Scientist: This site sets a cluster of acidic side chains beside a greasy stretch of strand, so a binder must cover nonpolar surface while dealing with carboxylates that are costly to take out of water. The target is a DUF982 domain-containing protein from Hyphomicrobiales, and the binder is a helical, 93-residue minibinder.

The target sequence: MSERTFEIPVFVRAAEGLIQEIACLEDACDFLDEWPKHRRGVIYETAKRACHRAFDGLMTLKAARDAFAGFARSARILEDVSTAVPWVAGKAGETGGVAA

The starting binder: MSIFERIIERIRARYPDDGSDEGRNLRIFANALERMAGAASDDPIVIGRILRRAFHAMRDELPKDARSDRAALRKTRQIVNDVAREVLREAAQ

Structure prediction before any mutation:
């Protein structure tokens, strides 16, 4: 199965001390497939549909990535990579919502 | 003992290669993680990246039919994530 790489990964909090990198469309699809059924609301379904459409070439990878990030934010698992890393904070901005 | 060594040790102890798809997948994952986890790290992003890369390497090393078995791969990922969560929780104590 070919993978389609996001220009900017989405980072999600998987556990204390572990941030999971969702770096491609397959990563996003796998994450969504494992999400608990009782927590699947409208925002989840929007992200799942966007990722499937992107996999079929009917939507851009950026749009799918952004939809997944919106799901991660609504589920309160979105990690802002730019926070409090001294070498990053000196130059890079906050990146949890990177618009690239 | 690094986070990665603890994960490898625990996977190998709990999931012996018993001829099942699960045992094979986890053996190949643990071997890939062992190759990729050269330096110890406490950075949550680095840990996640290395675990992701090891999982992808395992998938790419599987036979063609096993590589497309989404249910088996999902179960393997769940086990890896559960073990990693346990090890990291213990390390934070």
């Amino acid at each position: 199965m070919s993978e389609r790489t996001f220009e900017i990964p989405v980072f999600v909090r998987a556990a204390e001390g572990l941030i999971q990198e969702i770096a491609c469309l397959e990563d996003a699809c796998d994450f969504l497939d494992e999400w608990p059924k009782h927590r699947r609301g409208v925002i989840y379904e929007t992200a799942k549909r966007a990722c499937h459409r992107a996999f079929d070439g009917l939507m851009t990878l950026k749009a799918a990535r952004d939809a997944f990030a919106g799901f991660a934010r609504s589920a309160r698992i979105l990690e802002d990579v730019s926070t409090a890393v001294p070498w990053v904070a000196g130059k890079a901005g906050e990146t949890g919502g990177v618009a690239a | 003992m690094s986070i990665f060594e603890r994960i490898i040790e625990r996977i190998r102890a709990r999931y012996p290669d018993d001829g099942s798809d699960e045992g094979r997948n986890l053996r190949i994952f643990a071997n890939a993680l062992e190759r990729m986890a050269g330096a110890a790290s406490d950075d949550p992003i680095v840990i996640g990246r290395i675990l992701r890369r090891a999982f992808h390497a395992m998938r790419d090393e599987l036979p063609k039919d096993a590589r497309s078995d989404r249910a088996a791969l999902r179960k393997t990922r769940q086990i890896v994530n559960d073990v990693a969560r346990e090890v990291l929780r213990e390390a934070a104590q």

Colleague: Every structure here is computed, and every binding outcome is judged from those modelled interfaces rather than measured. At the start, binder helix 3 runs from the target's Leu18 and Ile19 to its Glu26 and Asp27, while helix 5 reaches target Asp30, Asp33 and Glu34. All substitutions are in the binder.

Scientist: Would I regret ordering Ala13Glu, His56Arg, Lys64Trp and Asp82Gly together?

Colleague: Probably; predicted binding gets far worse. His56, on helix 3, hydrogen-bonds to target Asp27, whereas arginine finds no steady partner. The other three positions start without steady contacts, though Gly82 might loosen helix 5. The blame can't be divided, and the starting design stays.

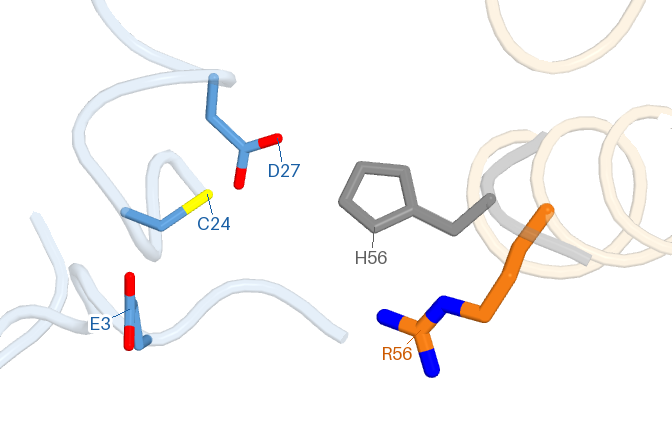
His56Arg near target Glu3, Cys24 and Asp27, with the old side chain gray, the new one orange and target residues blue. Throughout, dashed lines are the polar contacts of just the one model drawn; the text counts only contacts that most of the models share.

Scientist: If we make Pro44Ala and Phe55Tyr, do we lose affinity?

Colleague: No, we're predicted to gain it, and this becomes the running best. Ala44 keeps proline's contacts with target Gly17, Leu18 and Ile19, including a backbone hydrogen bond to the last. Tyr55, also on helix 3, only grazes target Asp30. The contacts don't clearly explain the gain.

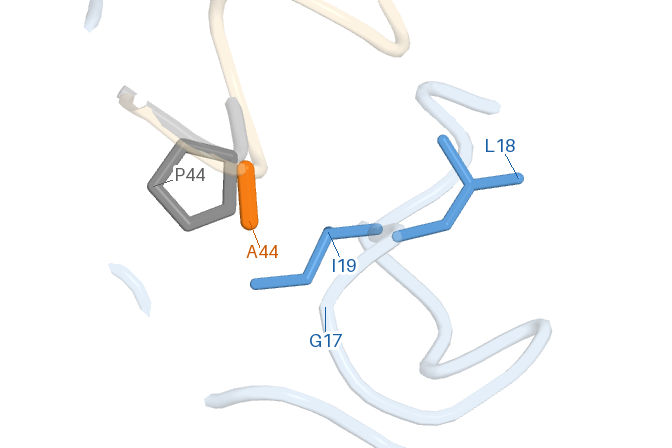
Pro44Ala beside target Gly17, Leu18 and Ile19, with the old binder laid onto the new pose.

Scientist: Do Arg49Phe and Arg52Lys render the binder less effective?

Colleague: Yes, far less in the prediction, which yields no reliable complex. These helix 3 arginines form salt bridges, Arg49 with target Glu21 and Arg52 with target Asp27. Phenylalanine has no charge and lysine has less reach, so either could contribute.

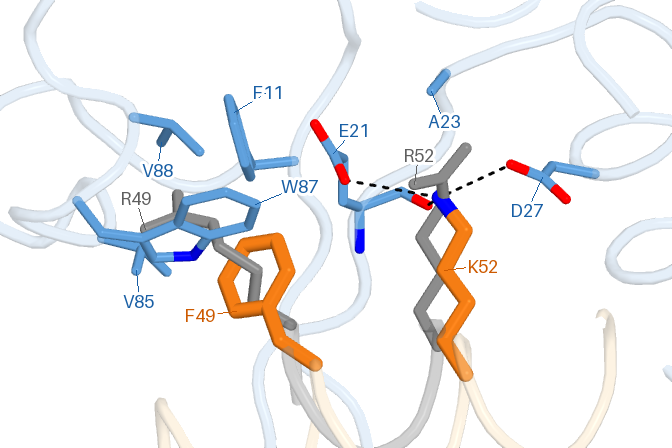
Arg49Phe and Arg52Lys with target Phe11, Glu21 and Asp27.

Scientist: Does the Ile47Tyr and Arg49Val variant bind less well than the running best?

Colleague: Yes, it's expected to bind far less well, and its placement is uncertain. Valine cannot replace the bridge to target Glu21, and tyrosine may be too bulky where Ile47 rests against target Leu18.

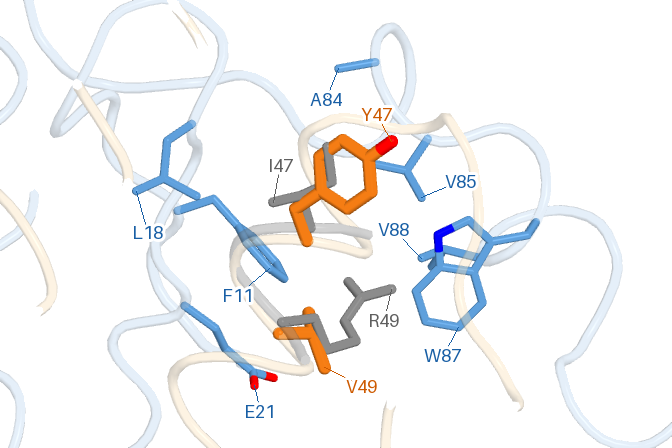
Ile47Tyr and Arg49Val with target Phe11, Leu18 and Glu21.

Scientist: If the binder carried Gln78Arg and Arg85Ala, would binding get stronger?

Colleague: Yes, modelled binding strengthens, and both helix 5 substitutions carry forward. Arg85 lies against target Ala15, which alanine merely brushes. The binder shifts, bringing its Ala84 onto target Leu18 and giving up Ala44's backbone hydrogen bond. Arg78, like the glutamine, has no steady contact in this model. The smaller residue at 85 may let the helix settle, but neither change is isolated.

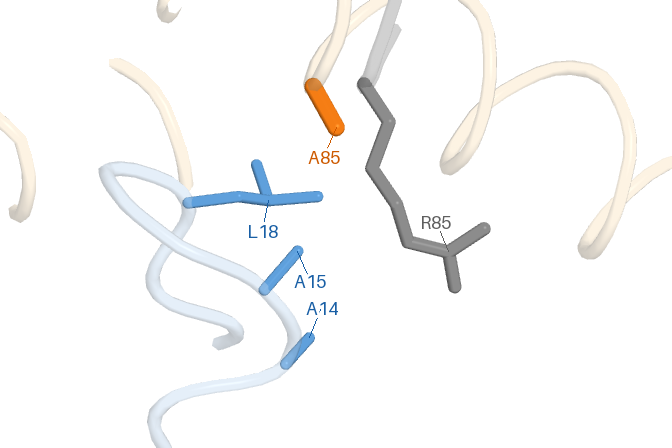
Arg85Ala facing target Ala14, Ala15 and Leu18.

Scientist: Do Gly38Val, Gly48Ala, His56Tyr and Val83Ile tend to improve or spoil binding?

Colleague: They improve predicted binding, and all four join the running best. Ala48 puts a methyl against target Ile19 and Gln20, where glycine hardly reaches. Tyr56 keeps the hydrogen bond to target Asp27 and adds packing against that residue and Glu26. Val38, in a loop, and Ile83 make no steady contact, so the closer fit of helix 3 is the likelier cause. In this design, binder Arg78 also pairs with target Glu34.

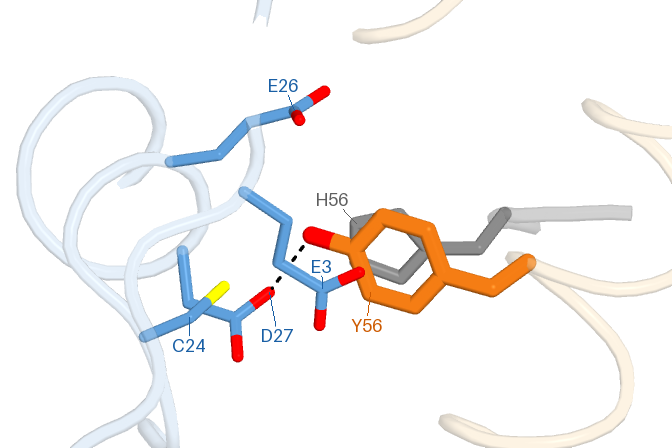
His56Tyr among target Glu3, Cys24, Glu26 and Asp27.

Scientist: Is a variant with Ile45Ala, Ala48Gly, Tyr56Arg and Ala72Met one I'd regret ordering?

Colleague: Probably; computed binding is far worse, with no dependable placement. It shortens Ile45, which touches target Phe11 and Val81, and removes both the Ala48 methyl and the Tyr56 ring. Ala72 has no steady contact, so lost packing along helix 3 seems the more plausible reason.

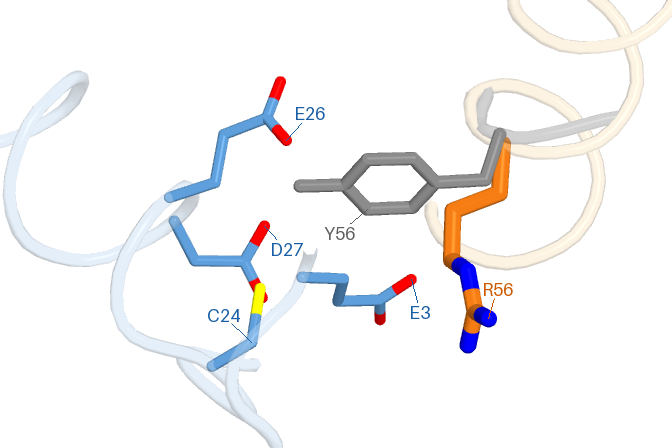
Tyr56Arg near target Glu26 and Asp27, with the variant laid onto the earlier pose.

Scientist: Do we lose affinity with Arg59Ile and Arg74Lys?

Colleague: No, predicted affinity is about the same, and the running best stays. Isoleucine drops Arg59's bridge to target Glu26, suggesting that pair is dispensable. On helix 5, Arg74 bridges target Asp33 and Glu34; lysine keeps the first bridge, which may suffice.

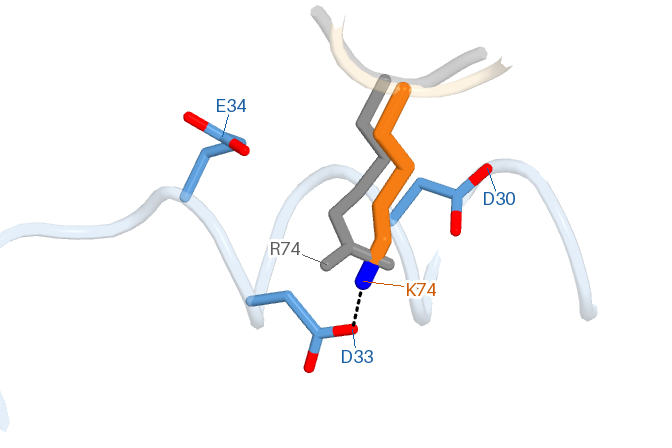
Arg74Lys opposite target Asp30, Asp33 and Glu34.

Scientist: Do Ala44Val and Arg67Trp make the binder less effective?

Colleague: No, it's modelled as about equally effective, and neither is adopted. Valine sits against target Ile19 as alanine does, while position 67, on helix 4, has no steady contact with either side chain.

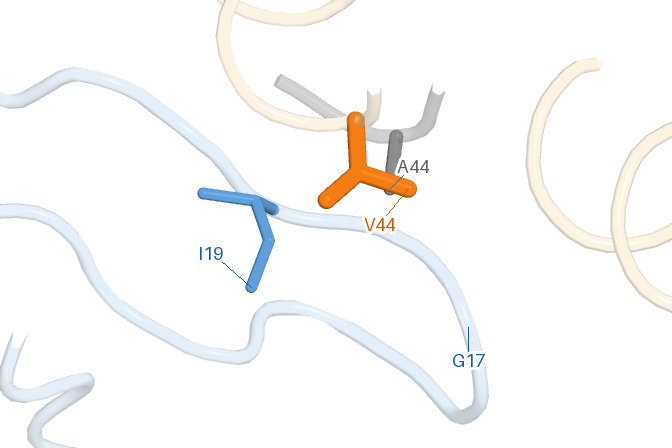
Ala44Val beside target Gly17 and Ile19.

Scientist: Does the Tyr56Asp and Arg59Asp variant bind less well than the running best?

Colleague: Yes, less well by prediction. Both positions lose their hold on the target's Glu26 and Asp27 patch. Since Arg59 appears replaceable, I'd suspect the missing tyrosine, repulsion between carboxylates, or both.

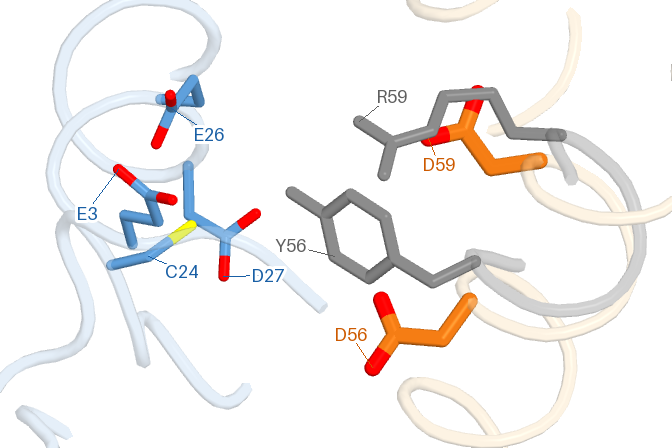
Tyr56Asp and Arg59Asp near target Glu3, Glu26 and Asp27.

Scientist: With Tyr56Glu, Ser68Ala, Arg78Asp and Ala85Arg, would binding get stronger?

Colleague: No, it's expected to weaken greatly. Glu56 loses the tyrosine's contacts, and Asp78 puts a negative charge beside target Glu34 in place of a salt bridge. Arg85 gains contact with target Ala15, Glu16 and Leu18, while position 68 stays unengaged. The new acids probably hurt, though restoring arginine at 85 may too.

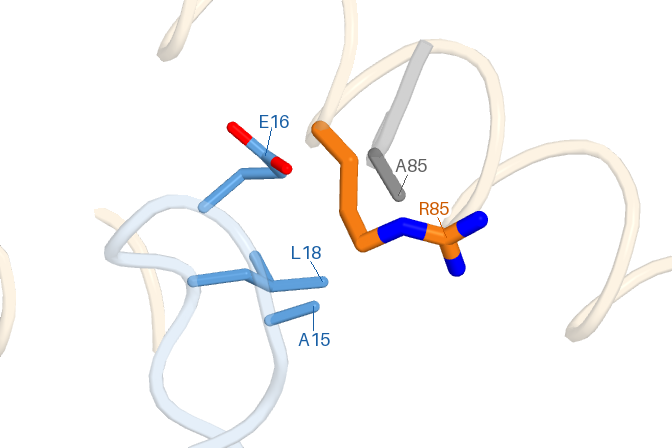
Ala85Arg alongside target Ala15, Glu16 and Leu18.

Scientist: Tell me whether Ile45Glu, Arg52Glu, Tyr56Glu and Arg78Glu improve or spoil binding.

Colleague: They spoil predicted binding badly, leaving no credible complex. Arg52 bridges target Glu3 and Asp27, and Arg78 bridges target Glu34, so reversing those charges presumably turns attraction into repulsion. Glutamate is also a poor chemical match for the packing that Ile45 and Tyr56 provide.

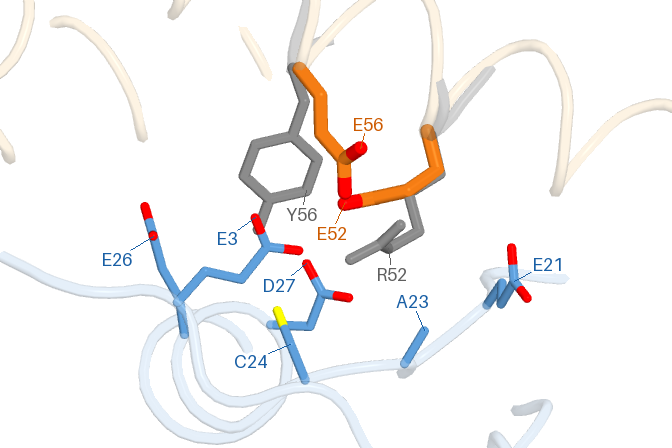
Arg52Glu and Tyr56Glu near target Glu3, Glu21, Glu26 and Asp27, with the variant laid onto the earlier pose.

Scientist: Would I regret ordering Arg49Phe, Arg59His, Arg70Asp and Arg78Lys?

Colleague: Probably; modelled binding is far worse, and the arrangement is unreliable. All four arginines form salt bridges. Phenylalanine cannot pair with target Glu21, and aspartate would face target Glu26 and Asp30, the partners of Arg70 on helix 5. Those two look the most damaging, though that is inference.

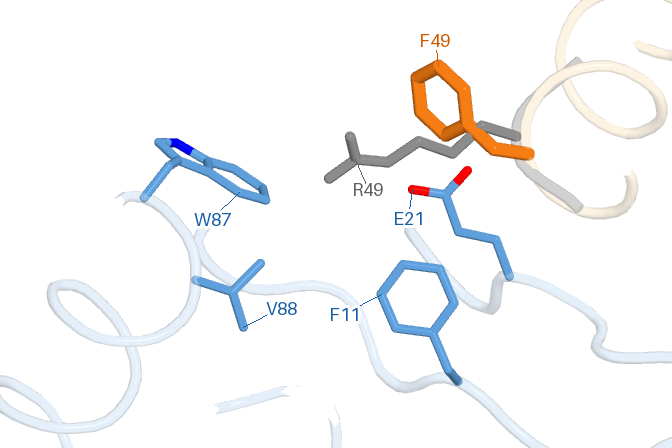
Arg49Phe near target Phe11, Glu21, Trp87 and Val88, with the variant laid onto the earlier pose.

Scientist: If we make Arg52Lys and Arg59Asn, do we lose affinity?

Colleague: Yes, predicted affinity falls sharply. Lys52 still bridges target Asp27 and hydrogen-bonds to the backbone of target Glu21, but it loses target Glu3 and Ala23. Asn59 has no steady partner, the binder shifts, and its Tyr56 comes away from target Glu26 and Asp27. Arginine's broad guanidinium group can span two acids, so position 52 may need that shape as well as the charge.

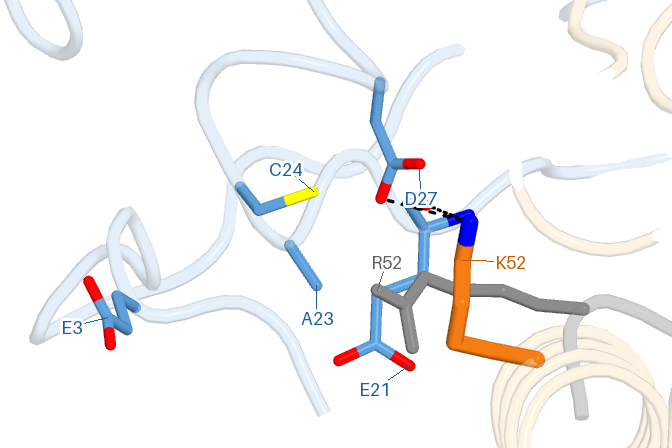
Arg52Lys among target Glu3, Glu21, Ala23 and Asp27.

Scientist: Do Arg74Tyr and Arg77Ser render the binder less effective?

Colleague: Yes, much less as computed, with no trustworthy docking. Helix 5 gives up the charges that pair Arg74 with target Asp33 and Glu34, and Arg77 with target Asp27. Given that lysine is tolerated at 74, positive charge along this face is probably what matters.

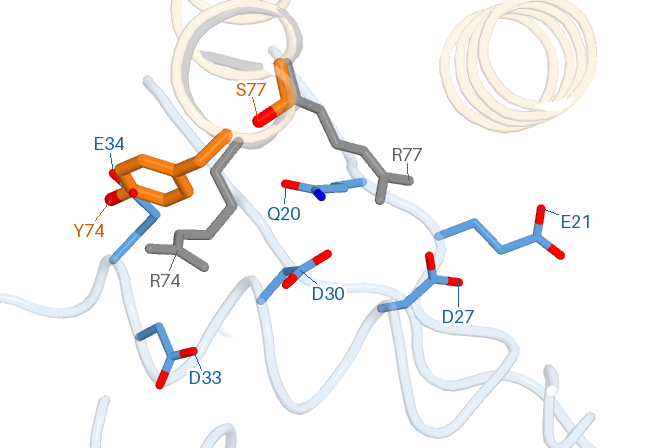
Arg74Tyr and Arg77Ser near target Asp27, Asp30, Asp33 and Glu34, with the variant laid onto the earlier pose.

Scientist: Does the Ala44Phe and Leu51Phe variant bind less well than the running best?

Colleague: Yes, it's predicted to bind less well. Position 44 still meets target Ile19 and position 51 still skims target Leu18, while binder Tyr56 loses touch with target Glu26. The rings gain no new partners and may unsettle helix 3, but the contacts explain little.

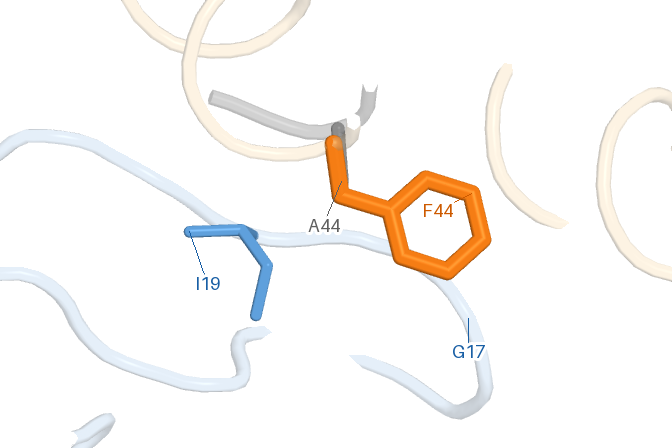
Ala44Phe beside target Gly17 and Ile19.

Scientist: If the binder carried Ile8Arg, Ala48Gly, Tyr56Arg and Arg78Gln, would binding strengthen?

Colleague: No, modelled binding weakens greatly, even though Arg56 bridges target Glu3, Glu26 and Asp27 in a shifted pose. Gly48 loses alanine's fit against target Ile19 and Gln20, and Gln78 loses the bridge to target Glu34. Arg8, away from the interface on helix 1, might disturb the fold. New salt bridges evidently don't guarantee a better design.

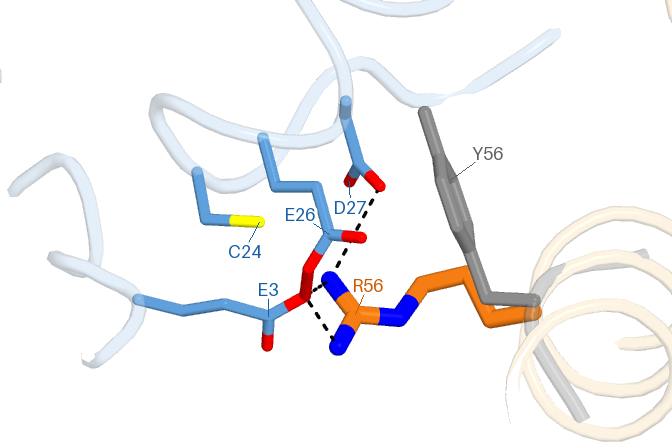
Tyr56Arg near target Glu3, Glu26 and Asp27, with the old binder laid onto the new pose.

Scientist: Do Arg59Tyr and Arg78Lys tend to improve binding or spoil it?

Colleague: They seem to do neither in the prediction, so the running best stays. Tyr59 trades the bridge to target Glu26 for contact with target Met1, and Lys78 no longer holds target Glu34. Neither bridge looks essential, although lysine may still attract from a distance.

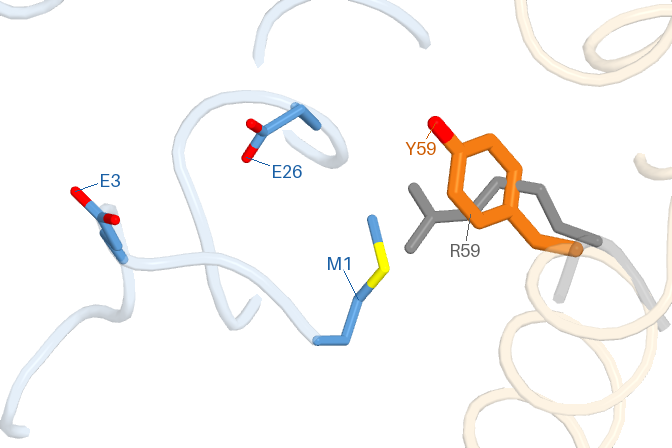
Arg59Tyr near target Met1, Glu3 and Glu26.

Scientist: Would I regret ordering Arg49Phe, Leu51Phe, Ser68Lys and Asn81Tyr?

Colleague: Probably; predicted binding gets worse. Phe49 reaches target Pro86 and Val88 but gives up the bridge to target Glu21. Tyr81, on helix 5, lies against target Ala14, Leu18 and Gln20 without asparagine's hydrogen bond to that glutamine. Phe51 and Lys68 have no steady contact. The added packing apparently doesn't repay the lost polar pairs.

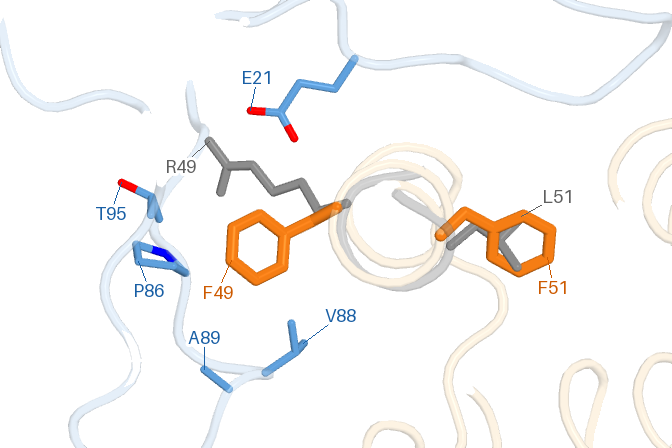
Arg49Phe and Leu51Phe with target Glu21, Pro86 and Val88, the old binder laid onto the new pose.

Scientist: Which design comes out best overall?

Colleague: The one carrying Gly38Val, Pro44Ala, Gly48Ala, Phe55Tyr, His56Tyr, Gln78Arg, Val83Ile and Arg85Ala. It's predicted to bind far better than the start, with a confidently modelled interface.

Its sequence: MSIFERIIERIRARYPDDGSDEGRNLRIFANALERMAVAASDDAIVIARILRRAYYAMRDELPKDARSDRAALRKTRRIVNDIAAEVLREAAQ

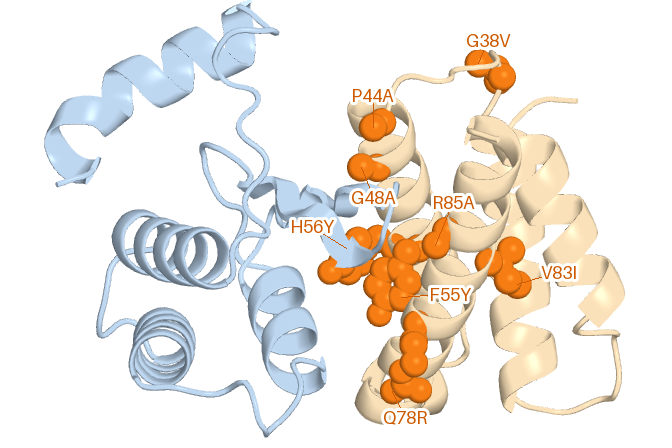
The final complex, with the target pale blue, the binder pale orange and side chains that differ from the start as orange spheres.

Scientist: So what does this target want from a binder?

Colleague: The predictions favor two helices that offer positive charge to the acids and close packing to the strand, though the grouped substitutions make each residue's role an inference. On binder helix 3, they favor Arg49 for target Glu21, arginine over lysine at 52 for target Glu3 and Asp27, and Tyr56 for packing and hydrogen bonding. On helix 5, they favor positive side chains at 70, 74, 77 and 78, with lysine tolerated at 74 and 78.

Along the strands, they favor binder Ile45 against target Phe11, alanine at 48 and alanine or valine at 44 against target Ile19, and binder Asn81, Ala84 and Leu88 around target Leu18, with a small residue at 85. Position 59 accepts isoleucine or tyrosine. They disfavor variants that aim acids at the acidic patch, strip the charge from 49 or from 74 and 77, or crowd the strand with aromatic rings.